# Substitutions in a minibinder against RNA 2',3'-cyclic phosphodiesterase

The target is RNA 2',3'-cyclic phosphodiesterase from Neisseriaceae.

Target sequence: MSAAPAYRLFFAAWPDDACRHWLDQQVERLHDACRGRQVPPRQLHLTLAFVGEVDPARLSDVYAVGERVAAGAEACQLRLSRLAVWPNGIGCALPARVPGRLARLARALNGALADAGLPHEARAFKPHLTLLRKAQADEAGVPHPDAPALFAVDHLSLVVSRLTRSGPIYQELRRWPLPAPAPTPPA

Starting binder sequence: SDEEFVEAAKRILRRRGPEVRLESPDGKVYYFSLSPEQKDQALKDLESLKNAESQAQFLINLAEFIQSGMGAWEALHEALIDVLEDQ

Predicted structure:
Amino acid sequence: MSAAPAYRLFFAAWPDDACRHWLDQQVERLHDACRGRQVPPRQLHLTLAFVGEVDPARLSDVYAVGERVAAGAEACQLRLSRLAVWPNGIGCALPARVPGRLARLARALNGALADAGLPHEARAFKPHLTLLRKAQADEAGVPHPDAPALFAVDHLSLVVSRLTRSGPIYQELRRWPLPAPAPTPPA
Amino acid sequence: SDEEFVEAAKRILRRRGPEVRLESPDGKVYYFSLSPEQKDQALKDLESLKNAESQAQFLINLAEFIQSGMGAWEALHEALIDVLEDQ
Repeated sequence: MSAAPAYRLFFAAWPDDACRHWLDQQVERLHDACRGRQVPPRQLHLTLAFVGEVDPARLSDVYAVGERVAAGAEACQLRLSRLAVWPNGIGCALPARVPGRLARLARALNGALADAGLPHEARAFKPHLTLLRKAQADEAGVPHPDAPALFAVDHLSLVVSRLTRSGPIYQELRRWPLPAPAPTPPA
Repeated sequence: SDEEFVEAAKRILRRRGPEVRLESPDGKVYYFSLSPEQKDQALKDLESLKNAESQAQFLINLAEFIQSGMGAWEALHEALIDVLEDQ
């Protein structure tokens, strides 16, 4: 083929070392109970918006979406407190509630993608971190974490996924910091 | 058979309009929507798979992920991961 293949792109945030370690412990815990295929520690992430298949000629437009949205967003934290295995075989870590800043970030990404005429998702944002694939959906046997963890959402990453027989290969194309929240005014 | 299922699915994916109705070889029926661009990508993904068994499994995975509430672009990605990891 003379043309480069389309890019499978998504926006994500990556765990810091402490959160990655906690997540990997949950991968082992959930796998012991539910089997499936473990997601390697380096691949653990929070998807913020799945873009889809993008012509390489449009990559600069995706960069512009990321830059603009990141500049207007605020860093936040996601408290991860539960594990689940969904009927579709996805094992995941979940928060008890979705922070408003995180929901706004995801909506802003999808809105900006739509405004740019780029592929985007219409579904409601459902934050989760995939830990297992092809797990057994037996909710009676799903363990609980001993303690919750904090996932700092302080950056936005644009990731390309290349799918191989050995699983996905994720490559970060660009990263933007998220601004710290404005200080709360005194009461 | 897997071959018959895949050929029926391809005919549906080539149609205009968003509707997708699939009946798997074991008789389970799936109903969901894909945009024309998503249908085109599903056809490309099917053509990349080695045999009818893998293609059938991709279609079933895709349908189940979408029906569970996953967005269609993400479901295409996850469905392909599952099938490729079996090879």

None of these binders has been made or assayed, so all structures and binding effects are predictions.

## Trial 1: Ile81Tyr/Asp86Glu

The starting binder is our first reference. Its Ile81, on helix 4, rests against target Arg133, Leu163 and Pro168, while Asp86 in the tail forms salt bridges with target Arg37 and Lys134. The pair is expected to reduce affinity. Tyr81 keeps the same neighbors and adds target Gly167, but Glu86 pairs only with Lys134. The lost bridge or the bulkier ring could be responsible.

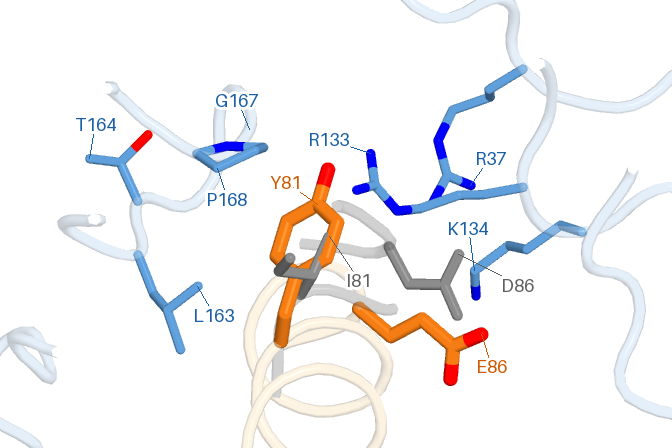
Ile81Tyr/Asp86Glu near target Arg37, Arg133, Lys134 and Leu163, with old side chains gray, new ones orange and target residues blue. In every panel, a dashed line is a polar contact in that particular model; the text goes by what most predictions agree on, which may be fewer bonds.

## Trial 2: Trp73Lys/Ile81Tyr

Tyrosine at 81 now comes with a change to Trp73, which lies early in helix 4 and covers target Phe50, Gly52, Pro119 and Glu121. Computed binding goes down sharply, and the binder cannot be placed reliably. Since Tyr81 still allows a defined complex in trial 1, suspicion falls on Lys73, whose flexible, charged chain is a poor stand-in for a broad aromatic face.

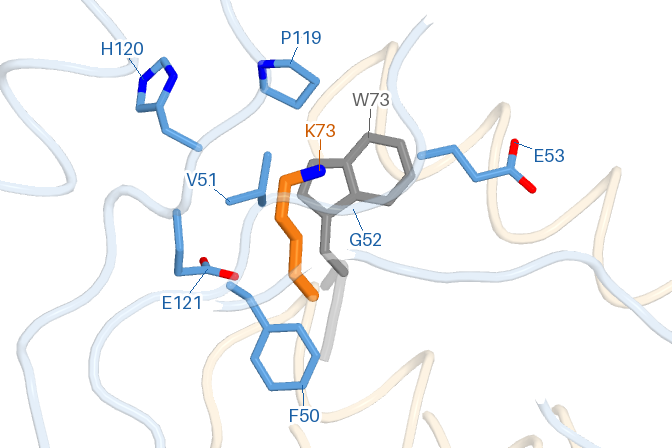
Trp73Lys beside target Phe50, Gly52, Pro119 and Glu121.

## Trial 3: Gly71Phe/Glu78Ala/Asp86Glu

Gly71, in the loop before helix 4, only grazes target Glu121 and Arg123. Glu78 on that helix pairs with target Arg133, and Asp86 with target Arg37 and Lys134. The combination is predicted to be very damaging. Phe71 reaches target Thr47, Leu48, Ala49, Glu121 and Phe125, but neither Ala78 nor Glu86 holds a lasting contact. The added packing apparently cannot make up for the missing salt bridges, and the ring may itself strain the loop.

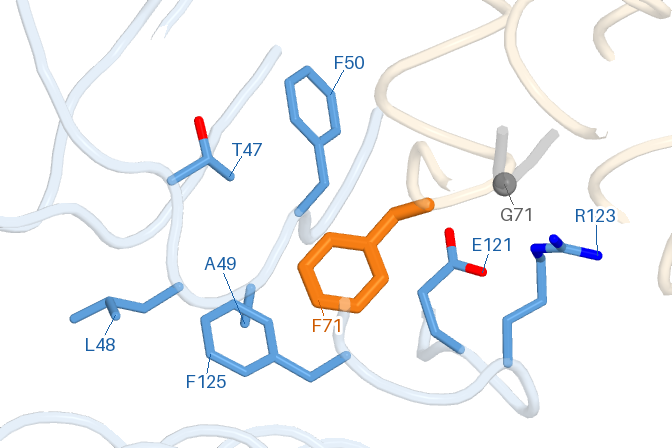
Gly71Phe with target Thr47, Leu48, Ala49, Glu121 and Phe125.

## Trial 4: Ala72Asn/Glu78Gly

At the start of helix 4, Ala72 makes a backbone hydrogen bond to target Glu121; farther along, Glu78 holds target Arg133. Replacing both is computed to be highly unfavorable. No dependable bound arrangement emerges, so there are no new contacts to read. Glycine removes the acid and tends to loosen a helix, both plausible causes, although Asn72 may contribute.

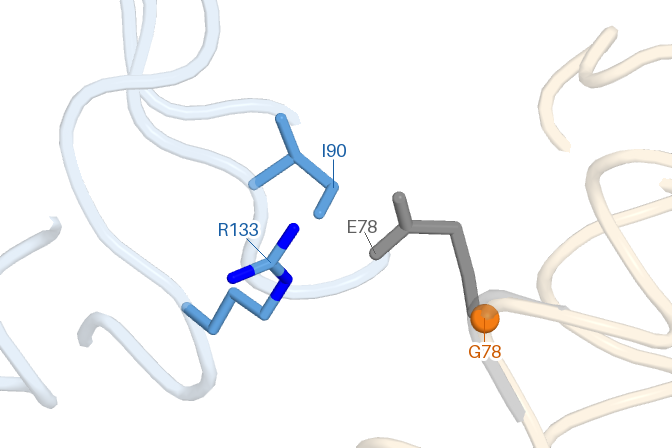
Glu78Gly, overlaid on the reference pose, near target Ile90 and Arg133.

## Trial 5: Gln41Leu/Leu80Pro

Gln41 on helix 2 touches target Glu53, and Leu80 on helix 4 leans on target Leu163. These substitutions are predicted to be tolerated, with about the same binding, and the reference stays. Leu41 adds contact with target Arg8, and Pro80 still meets Leu163. Binder His77 lets go of target Ser161 and Leu163, while binder Glu74 gains a hydrogen bond to target His128 and binder Asp82 a salt bridge to target Arg37. Proline usually disrupts a helix, so gains may be offsetting losses here.

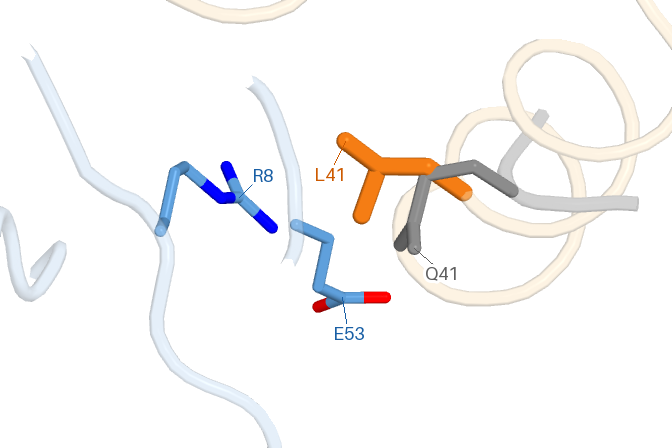
Gln41Leu alongside target Arg8 and Glu53.

## Trial 6: Phe65Tyr/Glu78Lys/Leu80Lys

Phe65 on helix 3 lies against target Asn88 and Ile90, while Glu78 and Leu80 meet target Arg133 and Leu163, respectively. Computed binding goes down. Tyr65 keeps the same partners, Lys78 settles against Ile90, and Lys80 brings its charge close to target Arg8. Binder Asp82 and Glu85 take over the pairing with Arg133, but the lysines probably suit this basic surface poorly.

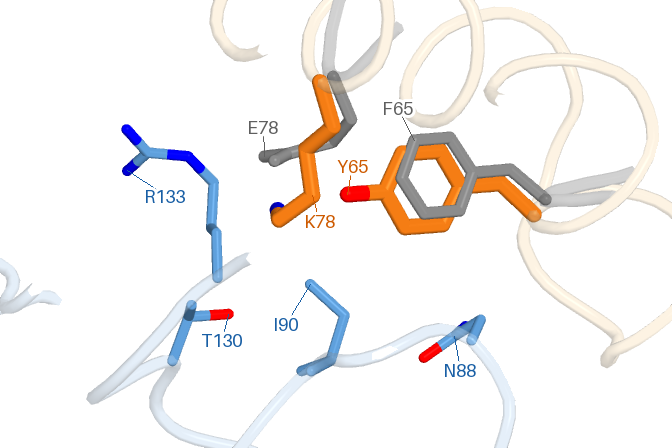
Phe65Tyr/Glu78Lys among target Asn88, Ile90, Thr130 and Arg133.

## Trial 7: Glu74Arg/Glu78Gln/Glu85Lys

Glu74 on helix 4 contacts target Phe50 and Glu121, Glu78 pairs with target Arg133, and Glu85 in the tail pairs with target Arg37. Changing all three is expected to reduce affinity greatly. The binder no longer adopts a well-defined position. Losing three acids and adding two bases likely spoils its electrostatic match with the target, though no single substitution can be blamed.

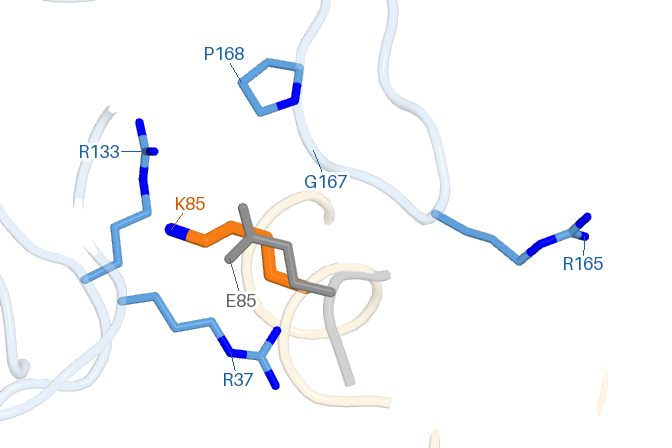
Glu85Lys, superimposed on the reference pose, near target Arg37, Arg133 and Arg165.

## Trial 8: Ser68Asp/Ala72Glu/Glu78Leu

Ser68 on helix 3 hydrogen-bonds to target Asn88, the Ala72 backbone to target Glu121, and Glu78 bridges to target Arg133. This set is predicted to be harmful. Asp68 engages Asn88 more extensively, and Glu72 forms a salt bridge with target Arg123, albeit close to the like charge of Glu121. Leu78 merely brushes Arg133. The new polar contacts seem insufficient to offset that repulsion and the missing acid at 78.

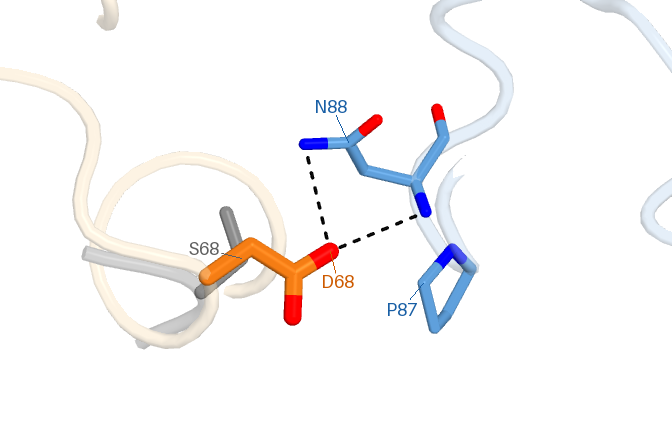
Ser68Asp next to target Pro87 and Asn88.

## Trial 9: Glu78Arg/Gln87Met

Glu78, the partner of target Arg133, changes together with the terminal Gln87, which only skims target Arg165. The result is computed to be strongly unfavorable. Arg78 lies against target Ile90 and hydrogen-bonds to target Thr130, while Met87 stays as peripheral as the glutamine. That points to position 78, where every replacement so far removes the carboxylate facing Arg133 and accompanies weaker predicted binding.

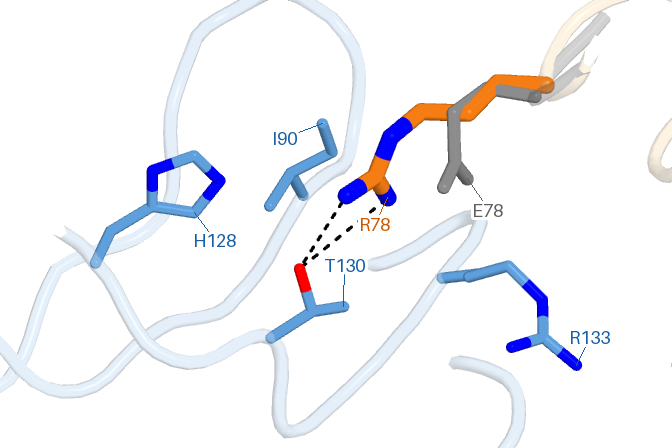
Glu78Arg with target Ile90, His128, Thr130 and Arg133.

## Trial 10: Phe65Ile/Met70Phe/Glu74Pro

Phe65 covers target Asn88 and Ile90, loop residue Met70 lightly touches target Asn88 and Arg123, and Glu74 meets target Phe50 and Glu121. The trio is expected to reduce affinity. Phe70 finds target Trp86, Ile90 and His128, but Ile65 no longer reaches Ile90. Pro74, which has no amide hydrogen, loses the backbone bond to Glu121. The smaller side chain at 65 or the exchange of an acid for proline may outweigh the new aromatic packing.

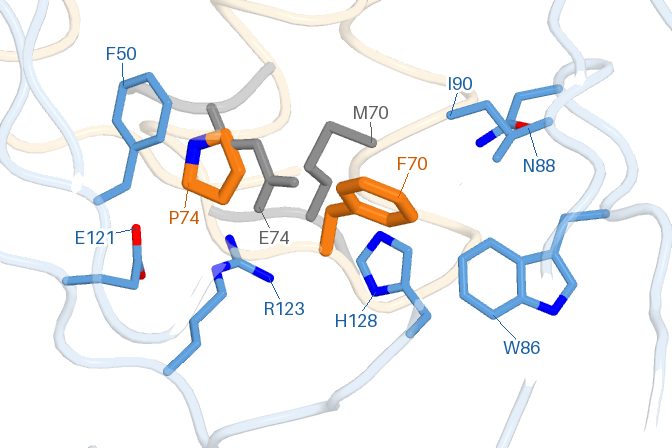
Met70Phe/Glu74Pro near target Phe50, Trp86, Ile90, Glu121 and His128.

## Trial 11: Gln41Glu/Gly69Ala/Ile81Phe

Gln41 sits against target Glu53, loop residue Gly69 just reaches target Arg123, and Ile81 contacts target Arg133, Leu163 and Pro168. Computed binding goes down steeply, leaving no trustworthy complex to explain why. An acid beside Glu53, a less flexible loop and a large ring at 81 are all candidates.

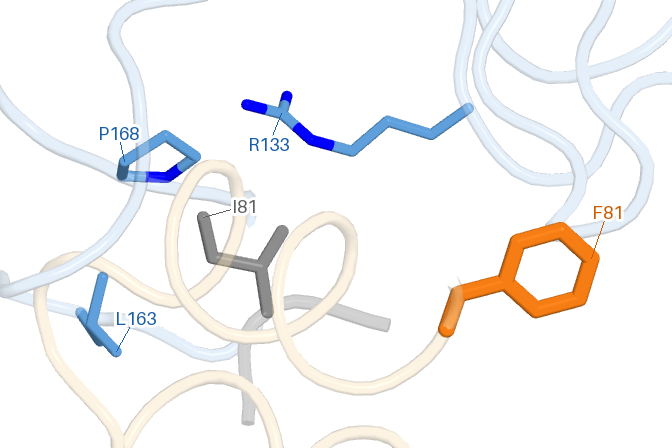
Ile81Phe, placed on the reference pose, beside target Arg133, Leu163 and Pro168.

## Trial 12: Leu76Ile/Ile81Asn

Both positions are on helix 4, where Leu76 has no persistent target contact and Ile81 touches target Arg133, Leu163 and Pro168. The pair is expected to enhance affinity, and both substitutions pass into the new reference.

Ile76 remains off the interface, and Asn81 touches only Leu163. Binder Ser33, Glu64 and Ser68 gain contacts with target Arg123, Asn88 and Trp86, respectively, but the same gains appear in trial 1, so the contacts do not readily explain the result. A compact polar residue may suit the neighborhood of Arg133, or Ile76 may adjust the binder's own packing.

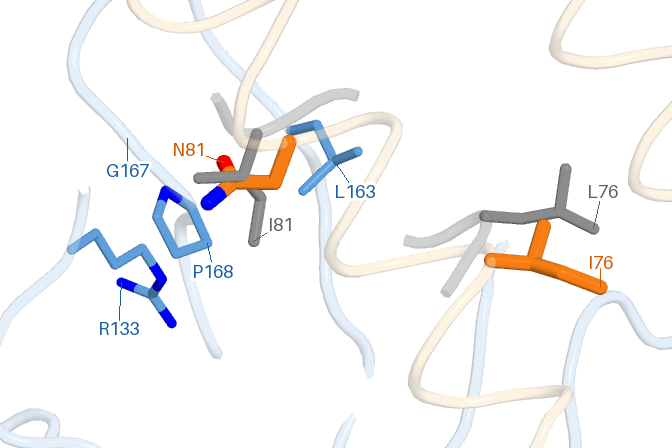
Leu76Ile/Ile81Asn with target Arg133, Leu163, Gly167 and Pro168.

## Trial 13: Phe65Asn/Asn81Ile

In the new reference, Phe65 rests on target Asn88 and Ile90, and Asn81 on target Leu163. Replacing the ring while restoring isoleucine is predicted to be severely damaging. Asn65 hydrogen-bonds to Asn88 but leaves Ile90. Ile81 recovers its original neighbors, and binder Asp82 loses its salt bridge to target Lys134. As in trial 10, removing the ring at 65 probably costs useful hydrophobic contact, though the reversion may share the blame.

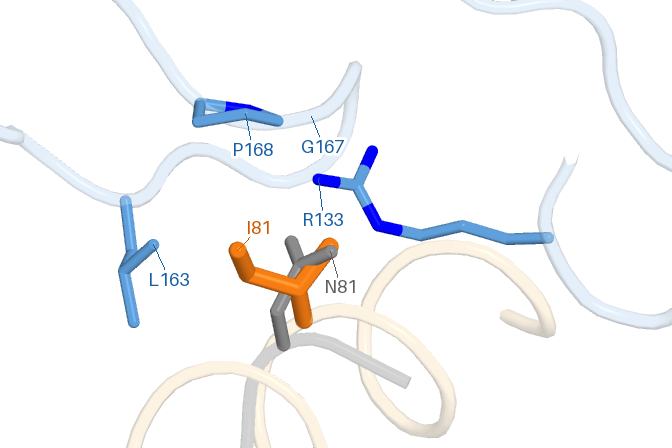
Asn81Ile near target Arg133, Leu163, Gly167 and Pro168.

## Trial 14: Gly71Ser/Trp73Tyr/Asp82Asn

Gly71 is marginally in contact with target Glu121 and Arg123. Trp73 spans target Phe50, Pro119, His120 and Glu121, and Asp82 on helix 4 holds target Lys134 by a salt bridge and a backbone hydrogen bond. Computed binding is essentially unchanged, so the reference is kept.

Ser71 nestles against Glu121, which also gains a hydrogen bond from binder Gln38. Tyr73 covers much the same patch as tryptophan but loses its hydrogen bonds, and Asn82 retains only the backbone bond. Another aromatic thus seems acceptable at 73, at least in this company.

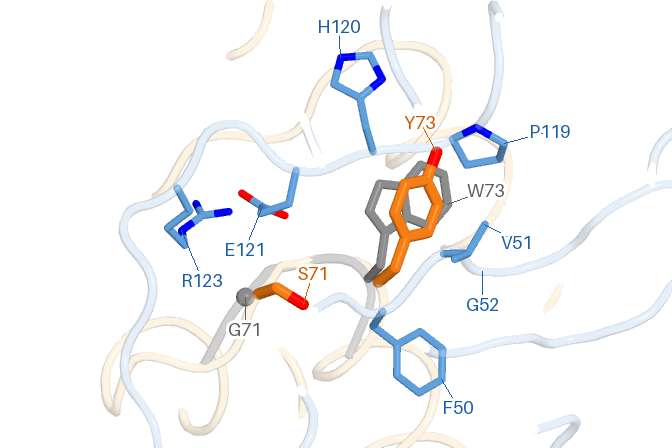
Gly71Ser/Trp73Tyr beside target Phe50, Pro119, His120 and Glu121.

## Trial 15: Ser68Ile/Asn81Gln/Glu85His

Ser68 now touches target Trp86 and Lys126, and Asn81 target Leu163. Glu85 lies along target Ser166 and Gly167 while pairing with target Arg37. Together the substitutions are computed to be unfavorable. Ile68 adds target Pro87, Gln81 extends to target Gly167 and Pro168, and His85 trades the salt bridge for a hydrogen bond. Losing the charge pair, or enlarging residue 81, may cost more than the extra packing returns.

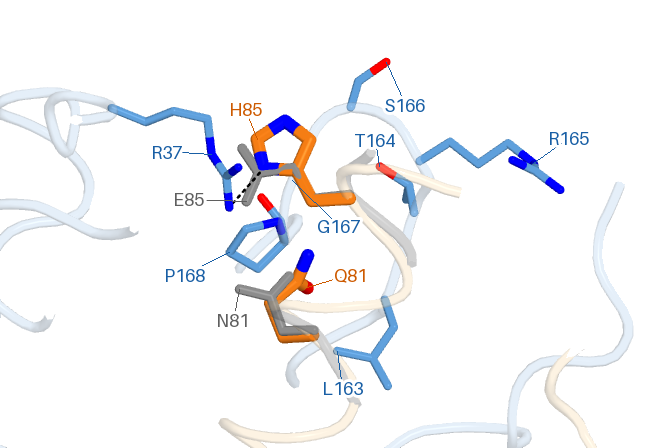
Asn81Gln/Glu85His with target Arg37, Leu163, Ser166, Gly167 and Pro168.

## Trial 16: Asn61Ala/Gly71Ser/Asp82Asn

Asn61 on helix 3 has no stable target partner, Gly71 grazes target Glu121 and Arg123, and Asp82 pairs with target Lys134. This set is predicted to be advantageous, and all three substitutions join the reference.

Ser71 and binder Gln38 again engage Glu121. Asn82 keeps its backbone bond to Lys134 and hydrogen-bonds to target Asn88. Ala61 scarcely reaches Asn88, but nearby binder Glu64 now bonds to it and touches target Pro87. Trial 14 shares Ser71 and Asn82, so the difference presumably comes from alanine letting helix 3 settle against this target loop, from keeping Trp73, or from both.

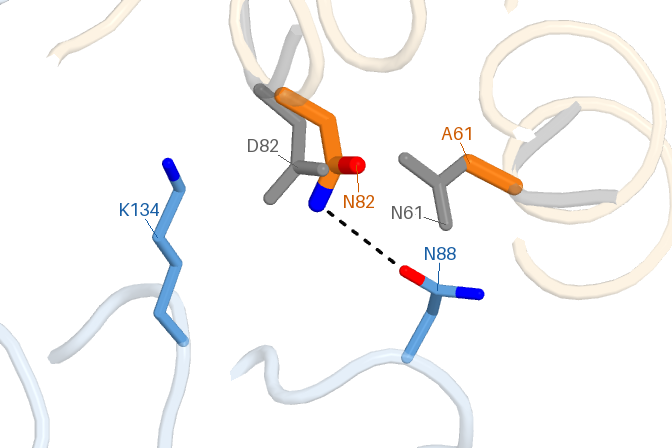
Asn61Ala/Asp82Asn near target Asn88 and Lys134.

## Trial 17: Gly69Ala/Ala72Lys/Gln87Leu

Gly69 lightly touches target Lys126, while the backbones of Ala72 and Gln87 bond to target Glu121 and Arg37, respectively. The substitutions are expected to reduce affinity substantially. With no reliable placement of the binder, the cause is uncertain. Gly69Ala also appears in trial 11, suggesting that the loop needs glycine's flexibility, but the long, charged Lys72 could matter too.

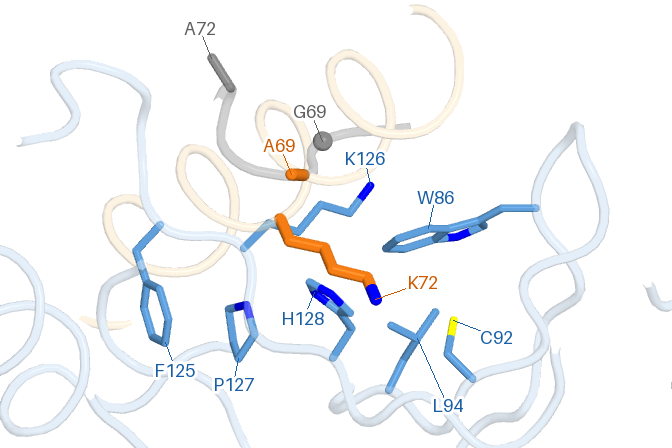
Gly69Ala/Ala72Lys, overlaid on the reference pose, near target Trp86, Phe125, Lys126 and His128.

## Trial 18: His77Val/Leu84Arg/Glu85Lys

Midway along helix 4, His77 fits among target Arg8, Phe50 and Leu163 and hydrogen-bonds to target Ser161. Leu84 also touches Leu163, and Glu85 pairs with target Arg37. The combination is predicted to be very harmful. Val77 keeps only Phe50, Arg84 stays on Leu163, and Lys85 leaves Arg37 and sits near the like charge of target Lys134. Lost packing and charge repulsion probably act together.

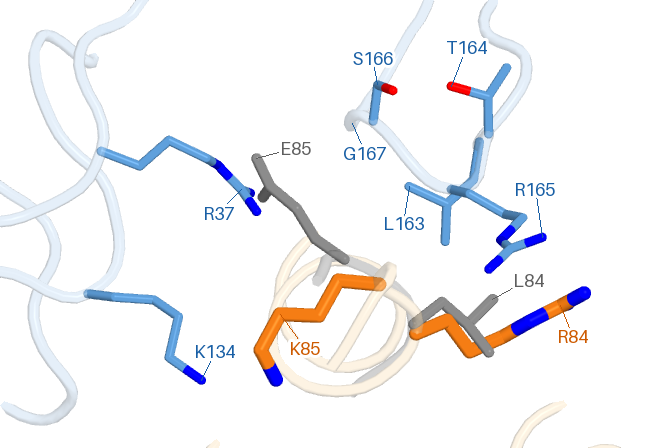
Leu84Arg/Glu85Lys among target Arg37, Lys134, Leu163 and Arg165.

## The resulting design: Asn61Ala/Gly71Ser/Leu76Ile/Ile81Asn/Asp82Asn

The best design overall is that of trial 16, which also carries the trial 12 substitutions. Its computed binding is far better than the starting binder's, and its interface is modelled with confidence.

Final sequence: SDEEFVEAAKRILRRRGPEVRLESPDGKVYYFSLSPEQKDQALKDLESLKNAESQAQFLIALAEFIQSGMSAWEAIHEALNNVLEDQ

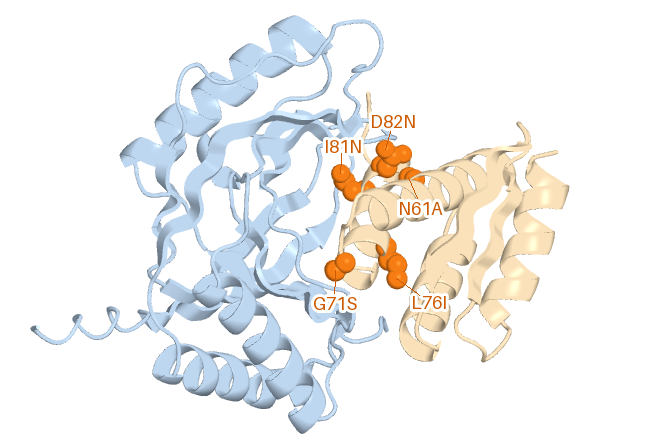
The whole final complex, with the target pale blue, the binder pale orange and side chains that differ from the start as orange spheres.

## What this target wants from a binder

The predictions favor an acidic helix 4 and tail facing the target's basic residues. The strongest case is binder Glu78 against target Arg133, followed by binder Glu85 against target Arg37. Not every acid is needed, since asparagine serves at binder position 82.

Rings carry much of the modelled packing. The favored binder has an aromatic at 73, tryptophan in the best design, over target Phe50 and Pro119. It keeps Phe65 against target Asn88 and Ile90, and His77 between target Phe50 and Ser161. Around these anchors, the predictions favor compact binder residues: Ala61, Ser71 and Asn82 as a group, and Asn81 in combination with Ile76.

They argue against adding positive charge along helix 4 and the tail, placing large rings at binder position 81, and replacing binder Gly69. Extra contact alone does not ensure a predicted gain, particularly when a salt bridge is lost with it. Because every trial changes several residues, these preferences are inferences, firmest where the same pattern recurs.